User: The target is PurS, a subunit of phosphoribosylformylglycinamidine synthase, from unclassified candidate division Zixibacteria.

Target sequence: MLKKAKPKTDKQIQAVVYVSLKEGVLDPQGITVKRALDDLGYRGVKDVRSGRFFQITLEGNSSRNSQTLMAEIANKLLANPVIERFEVKAAK

Starting minibinder: MSEKEKLIEKYLDEFAEDSEKFAREYLAKIPSPEERRRARERLKRKIERDRRSLEYILRRLLQ

Co-folded model of the target and the binder:
Amino acid sequence: MLKKAKPKTDKQIQAVVYVSLKEGVLDPQGITVKRALDDLGYRGVKDVRSGRFFQITLEGNSSRNSQTLMAEIANKLLANPVIERFEVKAAK
Amino acid sequence: MSEKEKLIEKYLDEFAEDSEKFAREYLAKIPSPEERRRARERLKRKIERDRRSLEYILRRLLQ
């Protein structure tokens, strides 16, 4: 029997917060991957920078308020603002 | 230990050395002992997460 999904009267907004290192900050993970690729003969790889992302689902239907909230969450909790930057993008 | 496992260990050791050097530089810029302790714990957790992700990548790349 079909499971009952939530009512669609509450819209949900998905966003992604990408967190990466600021320019000039050392990235040991990326350096190690780059070196391994060089050792294996991949000649076209100029740089590897690592990062992470957070997929966040919000209840509501205002993307403007969602971006402000996401930026506050990213700046305060998800990114280390001394060495990292973030970018908020809508999942669509 | 196989040749591939020895190579993975070598890469993970290099990662650990680079990470330790970075951590010393980063933490030296934090004058407050309490903030430095908190930053050290956050950085330790980041390095541990990165190490696990890196090991997964290396095992697939060198497979």
């Amino acid at each position: 029997m079909l499971k009952k999904a939530k009512p669609k009267t509450d819209k949900q907004i998905q966003a992604v917060v990408y967190v990466s290192l600021k320019e000039g900050v050392l990235d040991p993970q990326g350096i190690t991957v780059k070196r391994a690729l060089d050792d294996l003969g991949y000649r076209g790889v100029k740089d590897v920078r690592s990062g992470r992302f957070f997929q966040i689902t919000l209840e509501g239907n205002s993307s403007r308020n969602s971006q402000t909230l996401m930026a506050e969450i990213a700046n305060k909790l998800l990114a280390n603002p001394v060495i990292e930057r973030f970018e908020v993008k809508a999942a669509k | 230990m196989s040749e591939k496992e020895k190579l993975i260990e070598k890469y993970l050791d290099e990662f650990a050395e680079d990470s330790e050097k970075f951590a010393r530089e980063y933490l030296a810029k934090i004058p407050s002992p309490e903030e430095r302790r908190r930053a050290r714990e956050r950085l330790k957790r980041k390095i541990e997460r990165d190490r696990r992700s890196l090991e997964y990548i290396l095992r697939r790349l060198l497979q």

All structures and effects here are computed rather than measured, with each outcome resting on a prediction model's assessment of the interface.

What does mutating binder lysine 46 to tryptophan do?

Model: The design ranks worse, so the start remains the reference. Lys46, in the second helix, only grazes target Glu84. With tryptophan, the binder cannot be placed reliably, leaving no contacts to explain the loss.

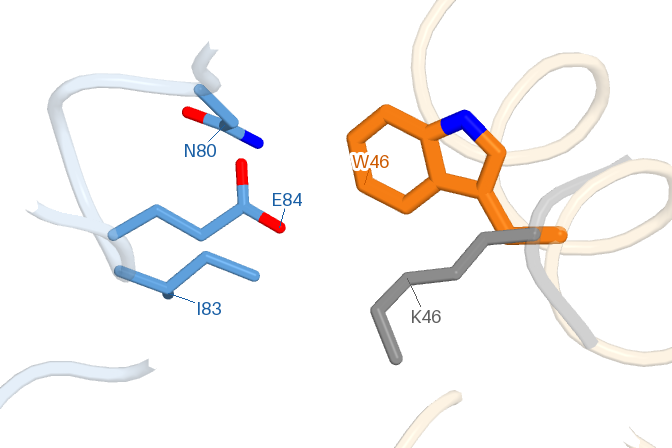
Lysine 46 to tryptophan, with the old side chain gray, the new one orange, and target Asn80, Ile83 and Glu84 blue. These views use one predicted model apiece and draw its polar contacts as dashes; the text goes by what most predictions agree on, which may be fewer bonds.

User: What if that mutation comes with serine 19 to alanine?

Model: The pair also underperforms in silico. Ser19, in the first helix, lightly brushes target Pro28 in the reference, but the mutant complex is too uncertain to interpret.

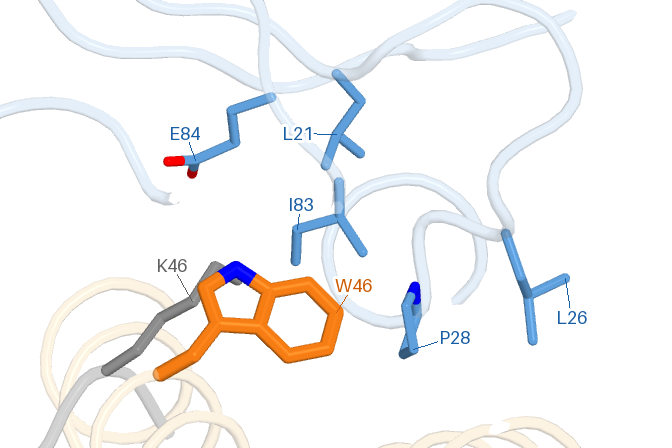
Lysine 46 to tryptophan, with target Leu21, Leu26, Pro28, Ile83 and Glu84.

User: And tyrosine 26 to glutamate?

Model: Predicted binding is about the same. In the first helix, Tyr26 hydrogen-bonds to target Asn80 and rests against Val82 and Ile83. Glutamate keeps only Ile83, which binder Lys46 now also meets, perhaps compensating.

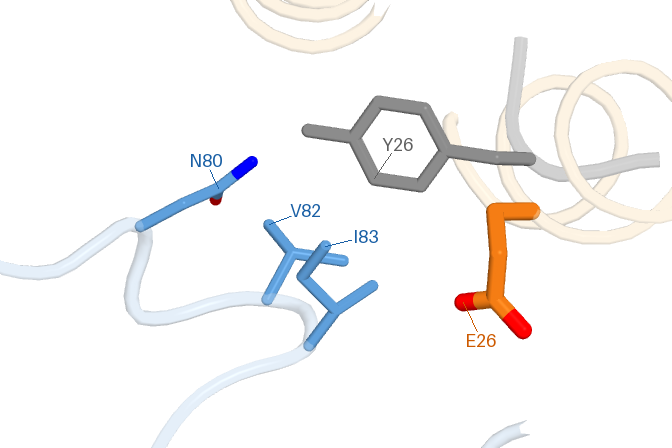
Tyrosine 26 to glutamate beside target Asn80, Val82 and Ile83.

User: How about lysine 21 to glutamate?

Model: It ranks level with the reference. Neither side chain at this first-helix position steadily touches the target, which may be why reversing the charge matters little.

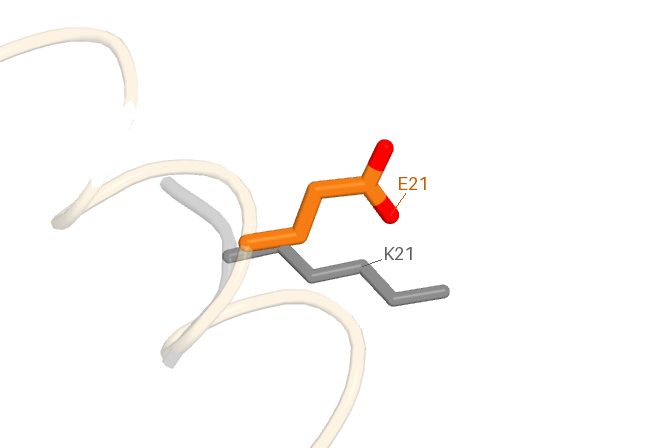
Lysine 21 to glutamate, with no target residue near enough to draw.

User: This round combines lysine 21 to glutamate, phenylalanine 22 to methionine and lysine 46 to tryptophan. What happens?

Model: The rank is essentially unchanged. Phe22 normally sits on a hydrophobic patch formed by target Val25, Leu26 and Ile83. The mutant's placement is uncertain, so its contacts cannot be compared.

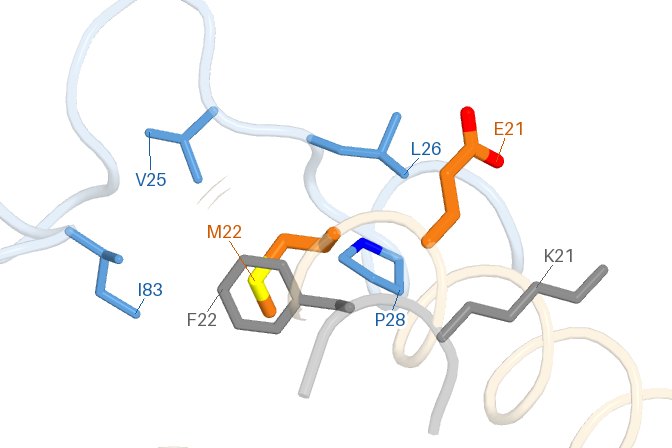
Phenylalanine 22 to methionine and lysine 21 to glutamate, with target Val25, Leu26, Pro28 and Ile83.

User: What about phenylalanine 22 to valine?

Model: It ranks about the same. Valine is hydrophobic but much shorter, and without a dependable model of the complex, whether it reaches that patch is unclear.

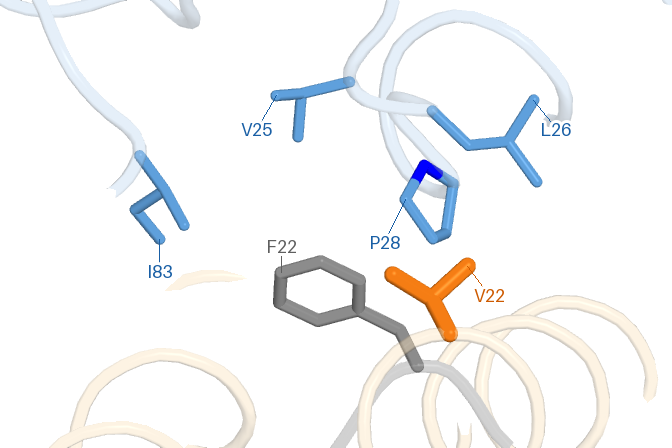
Phenylalanine 22 to valine near target Val25, Leu26, Pro28 and Ile83.

User: And phenylalanine 15 to tryptophan?

Model: That is a poorer predicted binder, and the start is still the reference. Phe15, in the first helix, lies against target Pro28 and Gln29. The larger ring may not fit there, though no reliable arrangement emerges to confirm that.

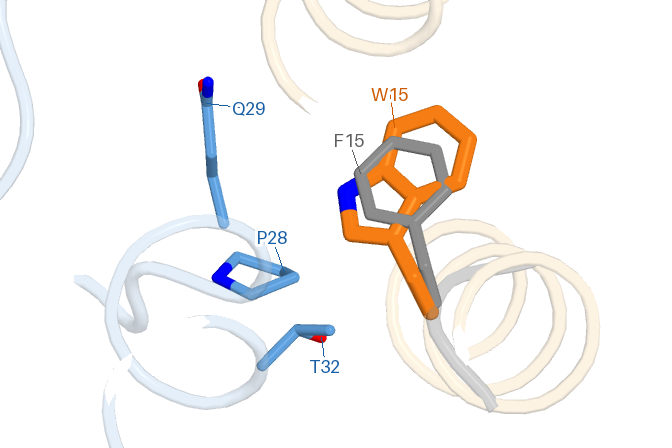
Phenylalanine 15 to tryptophan beside target Pro28, Gln29 and Thr32.

User: What does phenylalanine 22 to methionine do alone?

Model: It ranks better and becomes the reference. Methionine keeps target Leu26 and trades Val25 and Ile83 for Pro28. Binder Lys46 picks up target Ile83, while binder Tyr26 loses its hydrogen bond to Asn80. A long, flexible hydrophobic chain may follow this surface more easily than a rigid ring.

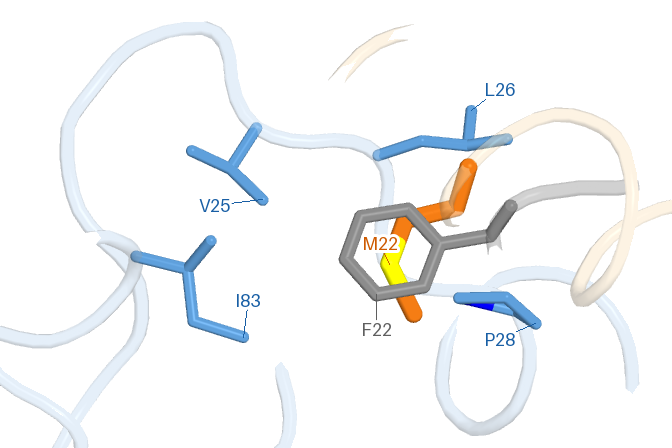
Phenylalanine 22 to methionine among target Val25, Leu26, Pro28 and Ile83.

User: From there, what about lysine 21 to glutamine?

Model: Predicted binding holds steady, and the mutation is not kept. Lys21 touches target Leu26 in this reference and glutamine does not, suggesting that the contact contributes little.

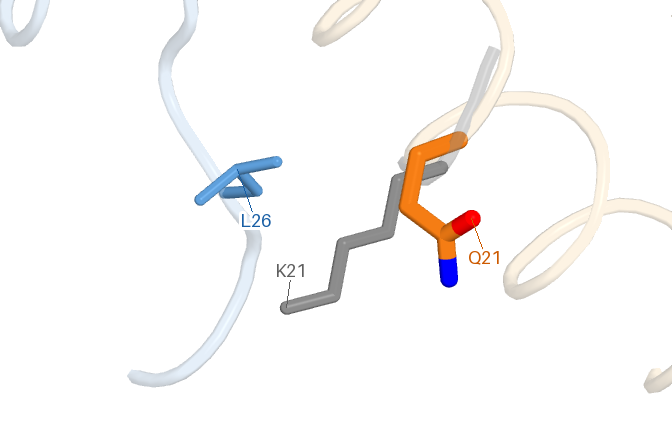
Lysine 21 to glutamine near target Leu26.

User: And serine 19 to methionine with methionine 22 to valine?

Model: Predicted binding is weaker. In the reference, both positions meet target Pro28, and Met22 also meets Leu26. Crowding at 19 or lost reach at 22 could be responsible, but the mutant's structure is doubtful and the mutations are not separated.

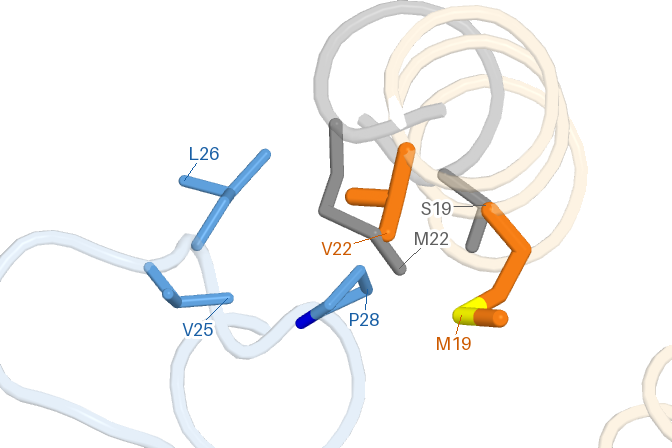
Methionine 22 to valine and serine 19 to methionine, with target Val25, Leu26 and Pro28.

User: How does tyrosine 26 to glutamate fare on this reference?

Model: It outperforms the reference in silico and is carried forward with Met22. Position 26 keeps target Ile83 and exchanges Val82 for Val25, presumably using glutamate's nonpolar stem. The same mutation is neutral alongside Phe22, so its value appears to depend on that neighbor one helical turn away.

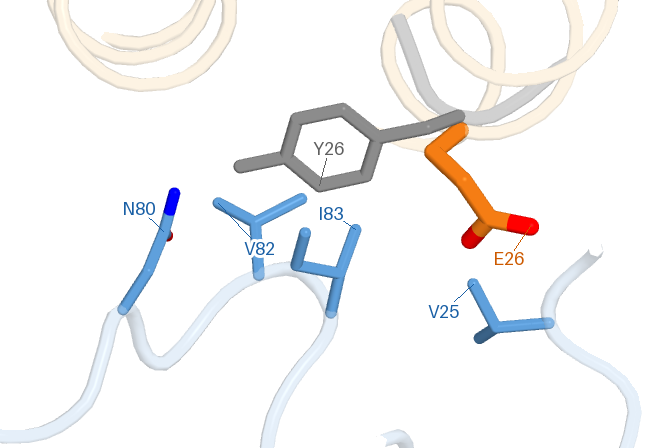
Tyrosine 26 to glutamate, with target Val25, Asn80, Val82 and Ile83.

User: What about leucine 7 to arginine?

Model: The design ranks about equally, so Leu7 stays. Neither residue, early in the first helix, makes lasting contact with the target.

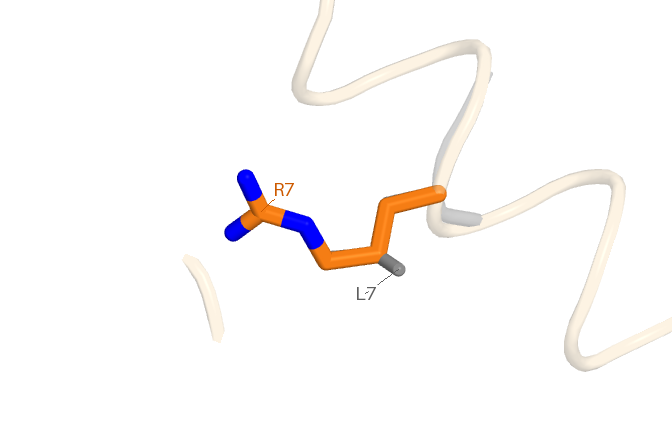
Leucine 7 to arginine, with no target residue within drawing distance.

User: And methionine 22 to serine?

Model: It ranks worse. Both residues touch target Leu26, so the contacts alone do not explain it. Small, polar serine probably buries less of that hydrophobic side chain.

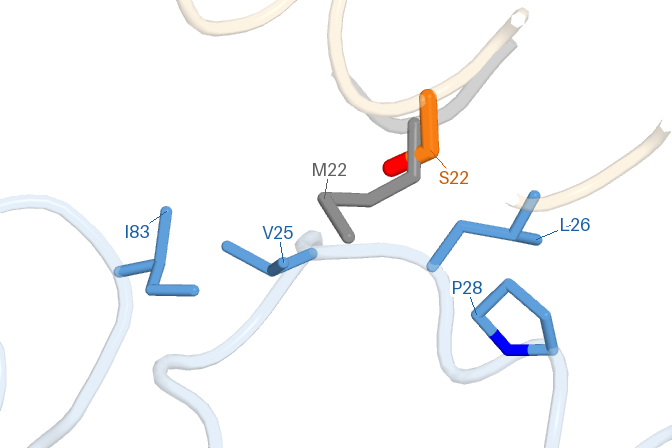
Methionine 22 to serine near target Val25, Leu26, Pro28 and Ile83.

User: This round has tyrosine 11 to arginine, methionine 22 to isoleucine and leucine 62 to tyrosine. How does it compare?

Model: It is a poorer predicted binder and is dropped. Arg11 replaces a hydrogen bond to target Asp39 with a salt bridge but loses Ala36. Ile22 adds target Pro28, and Tyr62 keeps target Leu40 while adding Ala36 and a hydrogen bond to Asp39. Elsewhere, binder Glu26 loses target Val25 and binder Lys46 gains Glu84. Extra contacts do not guarantee a better rank, and no single mutation can be blamed.

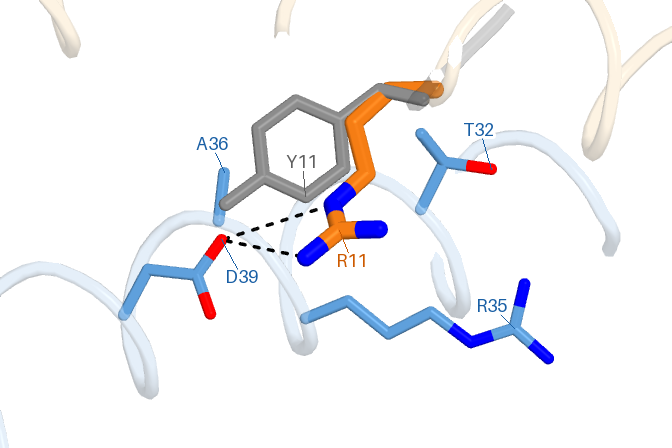
Tyrosine 11 to arginine beside target Thr32, Arg35, Ala36 and Asp39.

User: What does aspartate 50 to leucine do?

Model: Predicted binding is similar, so Asp50 stays in the second helix. Leucine gives up a backbone hydrogen bond with target Gln29 and only skims that residue. Gains elsewhere may offset this, including a salt bridge from binder Lys46 to target Glu84 and the separation of binder Arg49 from target Arg52.

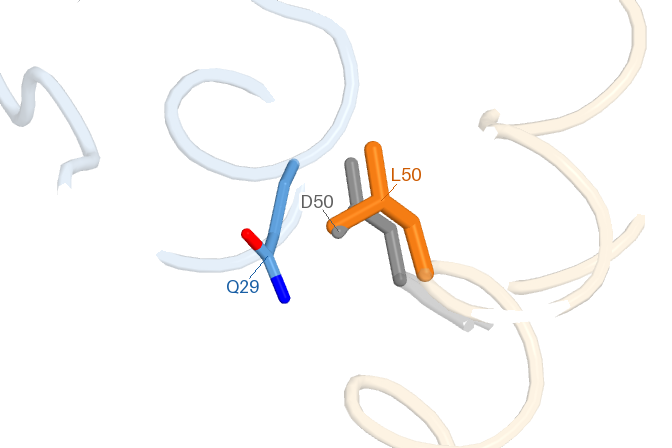
Aspartate 50 to leucine beside target Gln29.

User: And tyrosine 11 to tryptophan?

Model: Predicted binding is stronger, making this the reference. The ring shifts along the target helix from Thr32 and Arg35 toward Asp39 and Leu40, retaining Ala36 and a hydrogen bond to Asp39. Binder Lys10 also gains a salt bridge to that aspartate. Tryptophan plausibly suits this spot by combining a broad nonpolar face with a hydrogen-bond donor.

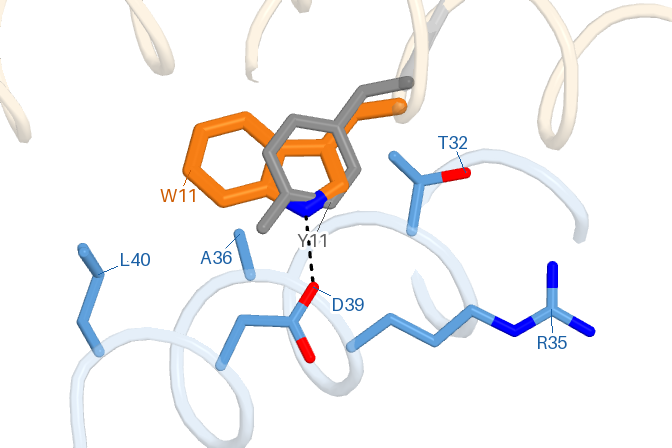
Tyrosine 11 to tryptophan, with target Thr32, Arg35, Ala36, Asp39 and Leu40.

User: What about aspartate 18 to isoleucine together with lysine 46 to tryptophan?

Model: The pair ranks better, and both are kept. Ile18 gives up a salt bridge to target Arg35 but retains Pro28 and adds hydrophobic Ile31. Trp46 removes a positive charge near target Arg52, keeps Ile83, and reaches Leu21 and Glu84, hydrogen-bonding to the latter. Since Trp46 alone ranks worse in the starting design, any benefit from it probably depends on the surrounding mutations. Neither change can be credited separately.

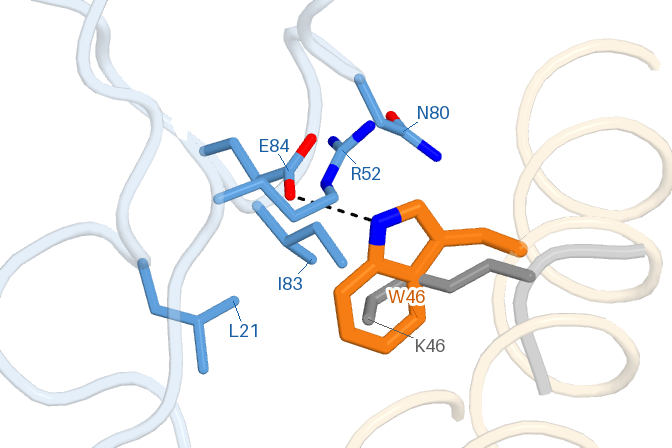
Lysine 46 to tryptophan among target Leu21, Arg52, Asn80, Ile83 and Glu84.

User: And arginine 42 to glutamine?

Model: The rank hardly moves, and the reference stands. Arg42, in the second helix, hydrogen-bonds to the backbone of target Ala79 and leans on Pro81, whereas glutamine only brushes Asn80, Pro81 and Val82. Arginine's contacts therefore seem dispensable.

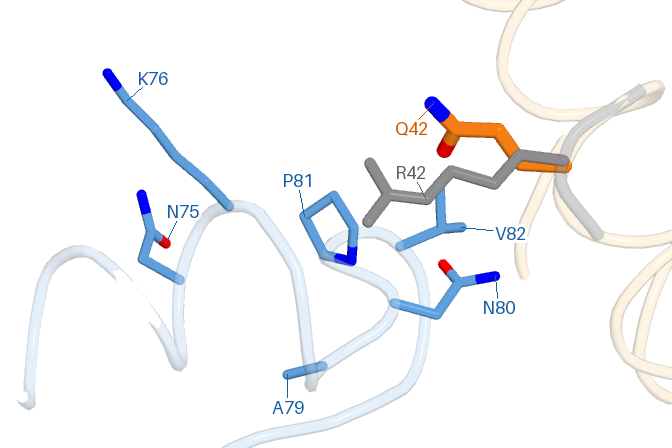
Arginine 42 to glutamine near target Ala79, Asn80, Pro81 and Val82.

User: What happens with serine 19 to alanine, lysine 21 to glutamate and arginine 42 to proline?

Model: This is a better predicted binder, and all three are kept. Ala19 and Glu21 preserve contacts with target Pro28 and Leu26, respectively, while Pro42 loses arginine's contacts and just grazes target Asn80. Hydrogen bonding to target Gln29 rearranges: binder Asp50 swaps a bond from its own backbone for one to Gln29's backbone, and binder Ser53 gains a bond. Alanine favors helices and proline restricts the backbone, so the binder may settle differently, but individual contributions are unresolved.

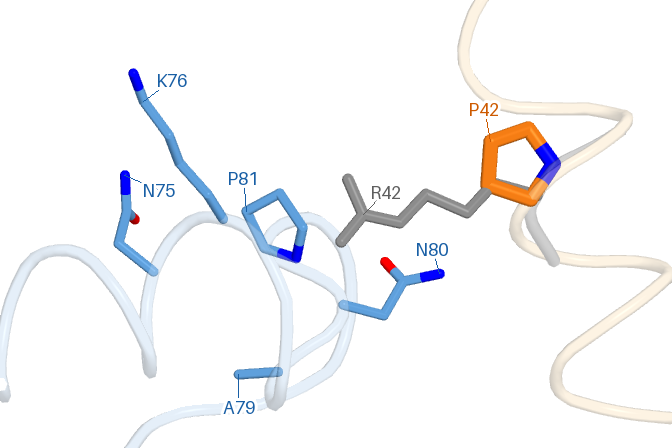
Arginine 42 to proline near target Ala79, Asn80 and Pro81.

User: Which design ranks best overall?

Model: That last one, which ranks far better than the start and has a confidently predicted interface.

Final sequence: MSEKEKLIEKWLDEFAEIAEEMAREELAKIPSPEERRRAREPLKRWIERDRRSLEYILRRLLQ

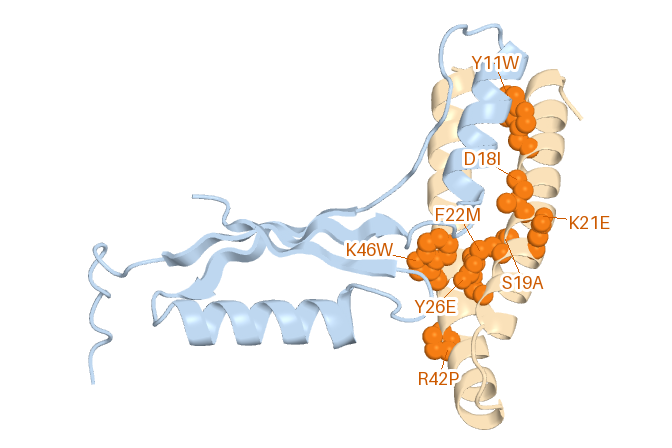
The final complex, with the target pale blue, the binder pale orange and side chains that differ from the start as orange spheres.

User: What does this target want from a binder?

Model: The predictions favor hydrophobic coverage supported by hydrogen bonds. On the binder's first helix, that means tryptophan at 11 against target Ala36, Asp39 and Leu40, with lysine at 10 pairing with Asp39. Binder Phe15, Ile18 and a small residue at 19 surround target Pro28. Flexible methionine at 22, paired with glutamate at 26, covers target Val25, Leu26 and Ile83.

On the second helix, the favored design sets Trp46 against target Leu21, Ile83 and Glu84, polar Asp50 and Ser53 against target Gln29, and leucines 54, 61 and 62 along the target helix.

The predictions argue against tryptophan at 15, serine at 22, and tryptophan at 46 in the otherwise unchanged start. Combinations that put branched valine or isoleucine in place of Met22 also rank worse, though their other mutations may be responsible.